# Substitutions at a minibinder–hydrolase interface

A lone tryptophan occupies a loop in the binding site of the target, an alpha/beta hydrolase fold-3 domain-containing protein from Liliopsida. Its partner here is a 69-residue minibinder. Every structure and binding outcome below is computed, not measured.

Target: MSRVFLIGDSSGGNLVHLVAARVGQDGDGSWAPLRVAGGIPIHPGFVRVTRSRSELETKADSVFFTLDMLDKFLAMALPEGATKDHPFTCPMGRQAPPLSSVLLPPLLVAVAENDLIRDTNLEYCDALRAAGKEVEVLVNGGMSHSFYLNKYAVDMDPTTGERTRELIDAIRSFVSRH

Starting binder, the initial running best: MLLIAFGFFAIRLTEEDFEVIKRAAKKGVEEGKDVVLEFSSDEEALEFWRKALGLKEEEVERVKLPSQN

The predicted pose of the binder on its target:
Amino acid sequence: MSRVFLIGDSSGGNLVHLVAARVGQDGDGSWAPLRVAGGIPIHPGFVRVTRSRSELETKADSVFFTLDMLDKFLAMALPEGATKDHPFTCPMGRQAPPLSSVLLPPLLVAVAENDLIRDTNLEYCDALRAAGKEVEVLVNGGMSHSFYLNKYAVDMDPTTGERTRELIDAIRSFVSRH
Amino acid sequence: MLLIAFGFFAIRLTEEDFEVIKRAAKKGVEEGKDVVLEFSSDEEALEFWRKALGLKEEEVERVKLPSQN
């Protein structure tokens, strides 16, 4: 069967989880002949009502990714009456089906060390592992949210360039192994 | 191999969205393509992942999710 890989950054990482979980939930036949061999959520946009340490400690006045802008986006994007604990943004939380009951393919999760959502990303990874899921975690040391998409920084800062090459290599390795 | 790429600015999927994703992915697999299916684009991210995986630009098919209209 042809291997299918799901990939997405930020809120696109939320969709990776949702589609992977739906394929597992629907079971055999519904998605055949598809075989989802893996998912790659990169800095997935996971949050919860209770602020994480990284949300409180990360410099929130960044022009492109601040806590206030994140909250406003989610207030508009979540269903009416939902909070950040909704499964769309908190798949490892109490409102979501237990991850142990969800059939998931292997996942490669990228987590940026200096990201507002670092801790919720790590909580997701920890919950997956505790639930017996196959998860590989790449921590992007020293990097901020979606760092690899800043072409200027990737080209001009040697450290950002190195972290970007590491991300590419991890994605290639993951795809080749699954 | 089929890559299904998701852009930003959406965190929810409707039942109709799932059916569109399923249909497009089955078609790509049935045709035996290494096609990148993109469902709500971030052009810079899609280009990054396509190049990282060595997938051809002419094999990119963009599909709009009903909930994004």

## Design 1

Methionine 1 to leucine and leucine 3 to tyrosine alter the binder's N-terminus. Both original residues touch target Phe5, and they reach Val175 and Ile7, respectively. Due to this pair, the predicted interaction is undermined. Tyr3 trades target Ile7 for Val175, which Leu1 releases, suggesting that the ring fits differently.

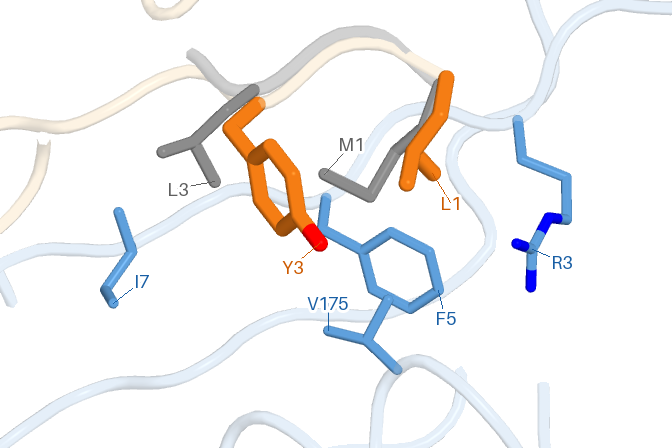
Methionine 1 to leucine and leucine 3 to tyrosine (old gray, new orange), with target Arg3, Phe5, Ile7 and Val175 (blue). These views use one predicted model apiece and draw its polar contacts as dashes; a bond that most other predictions lack is treated as absent in the text.

## Design 2

Isoleucine 4 to alanine trims a first-strand side chain resting against target Val4 and Leu6. This variant is predicted to bind worse. Ala4 keeps only a backbone hydrogen bond to target Ile7; a methyl group probably cannot fill the hydrophobic space.

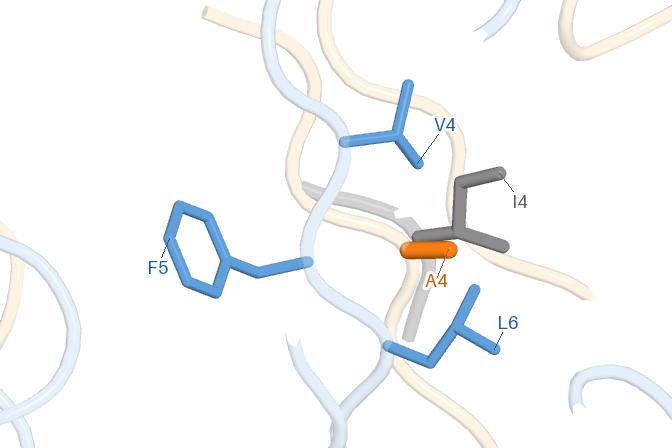
Isoleucine 4 to alanine, with target Val4, Phe5 and Leu6.

## Design 3

Methionine 1 to lysine, beside target Phe5 and Val175, accompanies isoleucine 4 to alanine, beside Val4 and Leu6. The modelled complex is likely far looser than with the running best. Neither new residue holds a steady contact, and binder Leu2 loses its strand pairing. Charge near a nonpolar patch may compound the truncation.

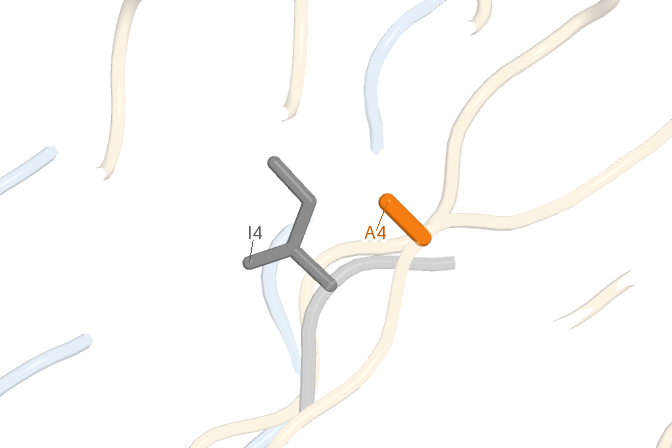
Isoleucine 4 to alanine, with the old binder superimposed on the new pose.

## Design 4

Arginine 12 to methionine changes a loop residue touching target Pro79 and Phe88; lysine 26 to methionine changes a first-helix residue hydrogen-bonded to target Ser30 and Ala32. In this binder, the pair does not appreciably alter predicted binding. Met12 adds target Leu18, Ala77 and His86, while Met26 forfeits the hydrogen bonds, so gain and loss may cancel.

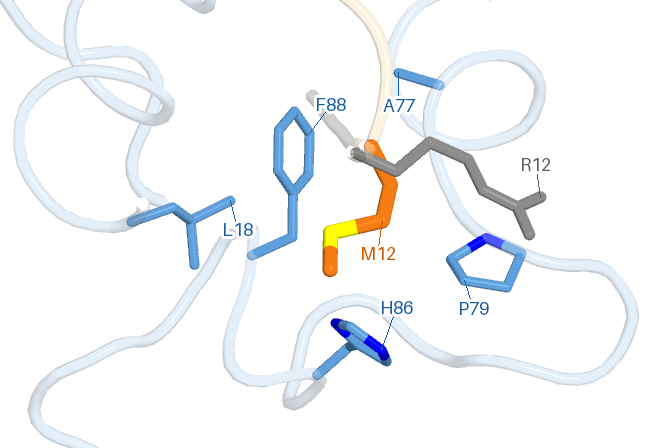
Arginine 12 to methionine, with target Leu18, Ala77, Pro79, His86 and Phe88.

## Design 5

Phenylalanine 6 to isoleucine replaces a strand ring lying against target Leu6, Gly12, Leu15, Val16 and Val19. Isoleucine 11 to valine shortens a loop residue whose target partners include Asn14, Phe73 and Ala77. With these modifications, predicted affinity falls. Ile6 merely grazes target Asp9 and Val11 retains only Ala77, so either smaller side chain could be responsible.

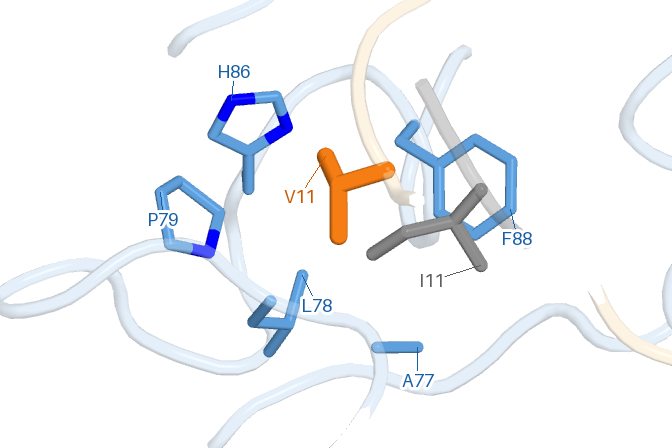
Isoleucine 11 to valine, with the old binder superimposed on the new pose, near target Ala77, Leu78 and Phe88.

## Design 6

Leucine 2 to glutamine affects a strand contact with target Val4, and alanine 52 to valine a second-helix contact with target Ile168. Due to these substitutions, the modelled interaction is weakened. Gln2 keeps its backbone pairing but leaves Val4, a hydrophobic loss that perhaps outweighs Val52 reaching target Ile171.

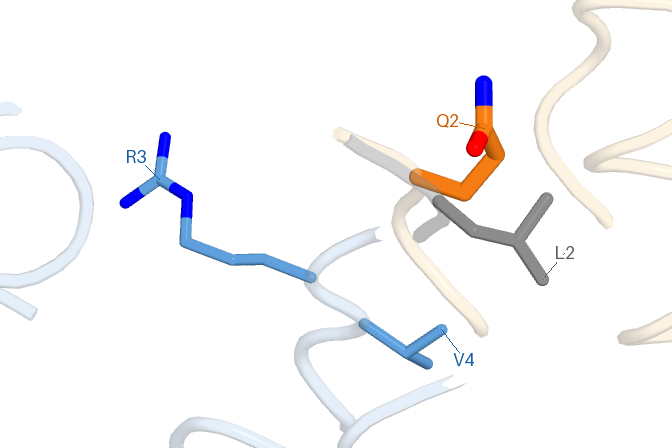
Leucine 2 to glutamine, with target Arg3 and Val4.

## Design 7

Leucine 2 to threonine, against target Val4, joins phenylalanine 6 to leucine, against the target patch around Leu15. This variant is predicted to bind far worse. Thr2 preserves its position's contacts, whereas the new leucine misses target Leu6, Gly12 and Val19, making the lost ring the likelier cause.

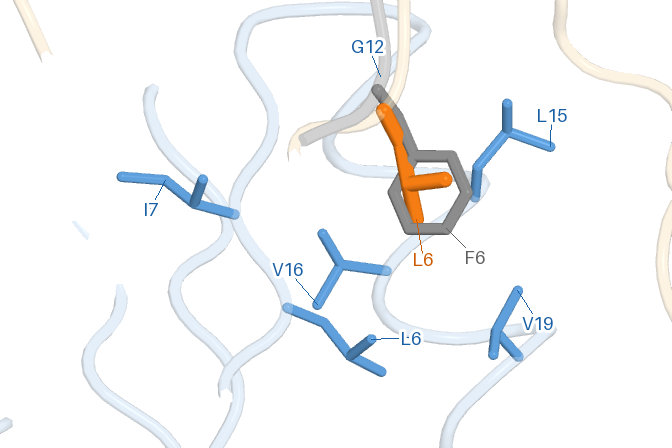
Phenylalanine 6 to leucine, with target Leu6, Gly12, Leu15, Val16 and Val19.

## Design 8

Aspartate 42 to tyrosine, in a loop, and lysine 51 to leucine, in the second helix, replace residues that only brush target Leu149 and Arg172, respectively. The computed complex is likely looser than with the running best. Tyr42 stays peripheral, and Leu51 hydrogen-bonds to Arg172 through its backbone. These local contacts do not explain the decline.

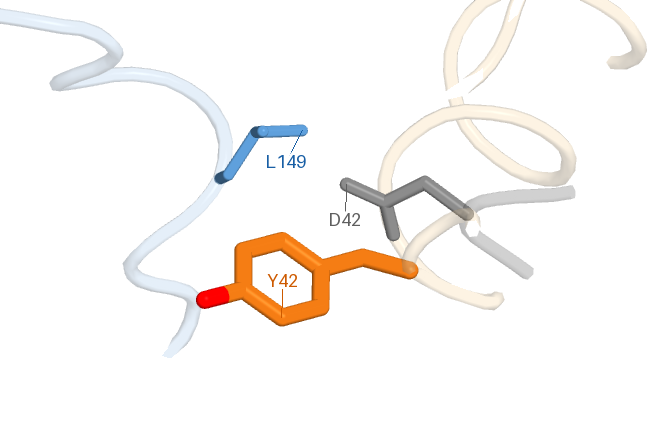
Aspartate 42 to tyrosine, with target Leu149.

## Design 9

Leucine 2 to phenylalanine changes a residue paired with target Arg3 and Phe5; alanine 10 to phenylalanine changes a loop residue hydrogen-bonded to target Ser11. In this binder, the substitutions reduce predicted binding. Phe10 makes only glancing contact, and binder Met1 takes over the pairing, suggesting that added bulk shifts the strand's register.

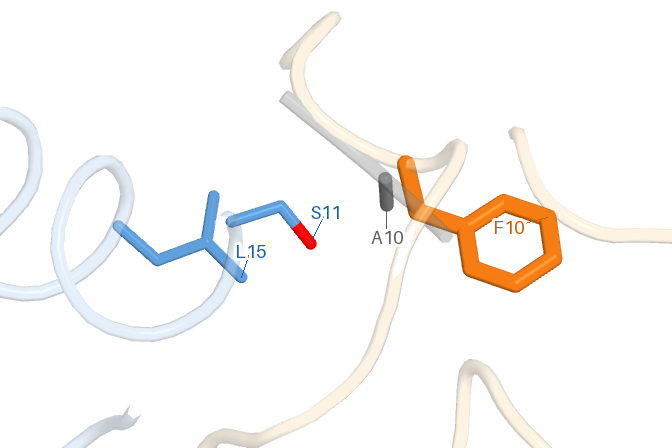
Alanine 10 to phenylalanine, with target Ser11 and Leu15.

## Design 10

Leucine 53 to lysine alters a second-helix residue seated on target Ile171 and Val175. Through this change, expected affinity falls. Lys53 leaves both and just skims target Arg172, probably because positive charge suits neither the nonpolar surface nor the arginine.

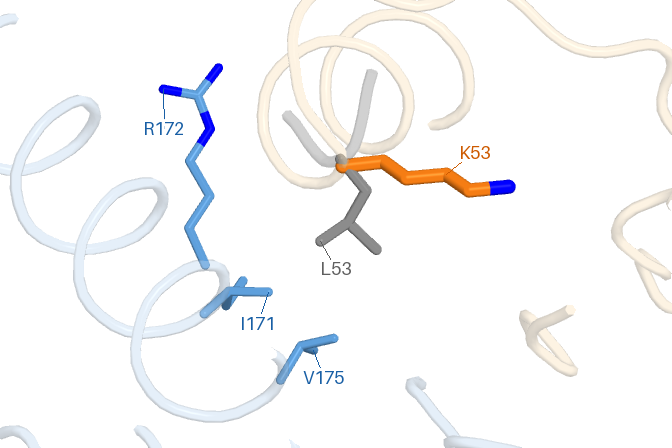
Leucine 53 to lysine, with target Ile171, Arg172 and Val175.

## Design 11

Phenylalanine 9 to leucine replaces a loop ring touching target Phe73, and phenylalanine 18 to arginine a first-helix ring touching target Val19 and Arg22. Due to this pair, the predicted interaction is severely undermined. Leu9 turns to target Leu15. Arg18 loses Val19 and sits near the like-charged Arg22, where repulsion is plausible.

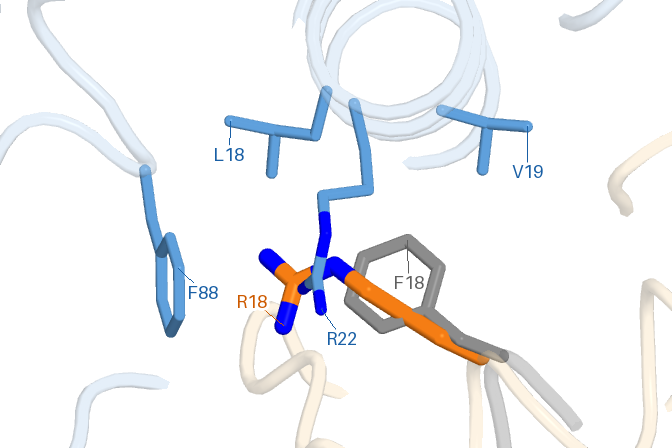
Phenylalanine 18 to arginine, with target Leu18, Val19, Arg22 and Phe88.

## Design 12

Isoleucine 21 to alanine shortens a first-helix residue in faint contact with target Val19 and Trp31. The variant is expected to bind far worse. Ala21 still grazes Trp31, but binder Lys22, Ala25 and Lys26 lose contacts with that target loop. The isoleucine may therefore hold its helix in position.

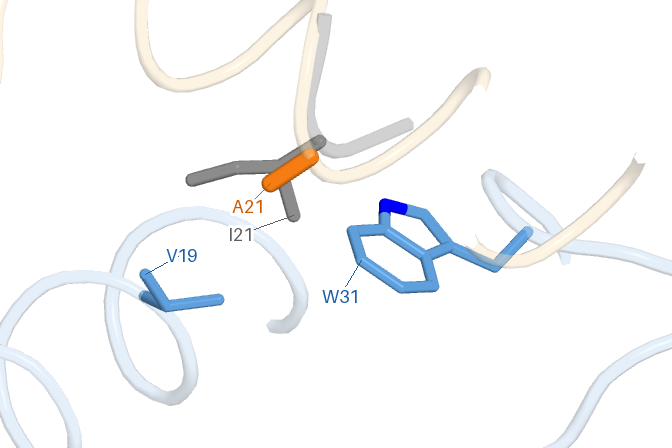
Isoleucine 21 to alanine, with target Val19 and Trp31.

## Design 13

Phenylalanine 9 to leucine, beside target Phe73, recurs with tryptophan 49 to methionine, at a second-helix position touching target Ile7, Gly8, Asp9 and Ile42. The modelled complex is likely tighter than with the running best, and both substitutions are carried forward. Leu9 again meets target Leu15, and Met49 keeps all its partners but Ile42. Flexible methionine may fit more easily, although neither substitution is tested alone.

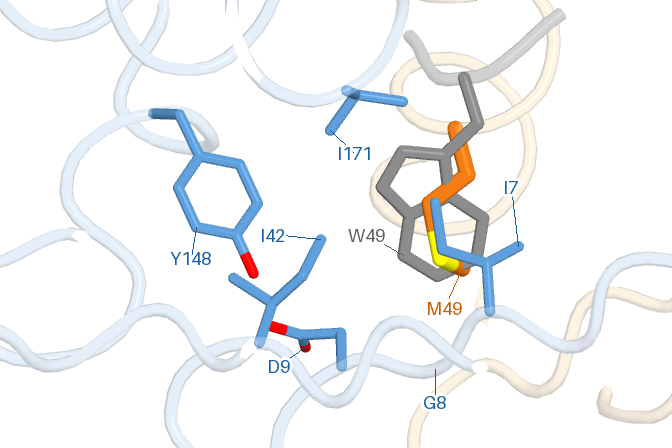
Tryptophan 49 to methionine, with target Ile7, Gly8, Asp9 and Ile42.

## Design 14

Alanine 45 to phenylalanine enlarges a second-helix residue touching target Asp9 and Leu149. In this binder, the substitution leaves predicted binding about the same and is not retained. Phe45 adds target Ile7, Gly8 and Tyr148, but losses at binder Met49, Ala52 and Leu53 may offset this.

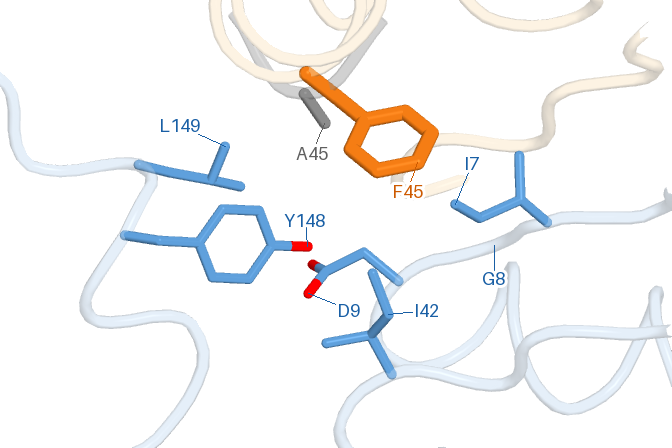
Alanine 45 to phenylalanine, with target Ile7, Gly8, Asp9, Tyr148 and Leu149.

## Design 15

Lysine 51 to glutamate reverses the charge of a second-helix residue whose backbone hydrogen-bonds to target Arg172. Through this change, predicted affinity rises, giving a new running best. The bond persists while the pose shifts, and binder Met1 and Leu2 lose their contacts. Glutamate may complement the arginine's charge, but no salt bridge appears, so the cause remains uncertain.

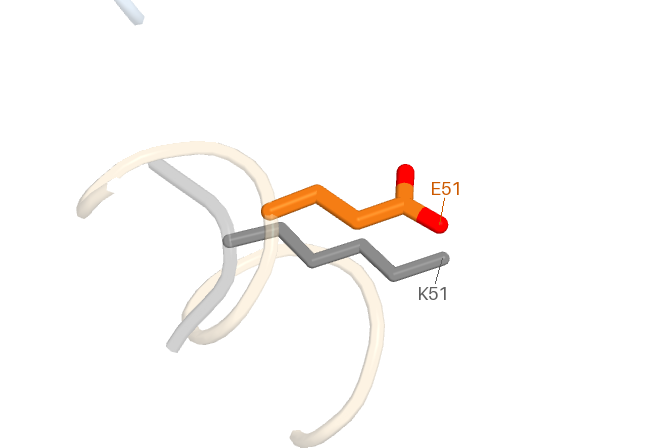
Lysine 51 to glutamate in the binder.

## What the predictions favor

The overall best design carries Leu9, Met49 and Glu51 and is predicted to bind far better than the starting binder.

Final binder: MLLIAFGFLAIRLTEEDFEVIKRAAKKGVEEGKDVVLEFSSDEEALEFMREALGLKEEEVERVKLPSQN

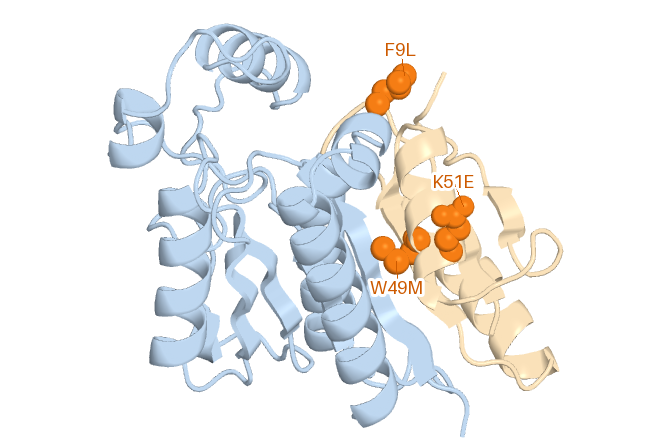
The final complex, with the target pale blue, the binder pale orange and substituted side chains as orange spheres.

The predictions favor a binder strand that pairs with target Arg3, Phe5 and Ile7, placing a large aliphatic side chain on Val4 and Leu6 and an aromatic ring on Gly12, Leu15, Val16 and Val19. Binder Ile4 and Phe6 initially supply these. In the confidently modelled final pose, the second strand takes over with Leu37 and Phe39.

Around this core, they favor hydrophobic binder residues: Ile11 at target Ala77, Phe18 at Val19, Phe48 at Tyr148 and Ile168, and Met49, introduced together with Leu9, at Ile7 and Ile171. Charged binder residues complete the interface: Glu15 forms a salt bridge with target Arg22, Lys22 and Lys26 hydrogen-bond to the target's Trp31 loop, and position 51 prefers glutamate. The models disfavor shrinking the hydrophobic anchors or binder Ile21, and introducing positive charge beside target Arg22 or Arg172.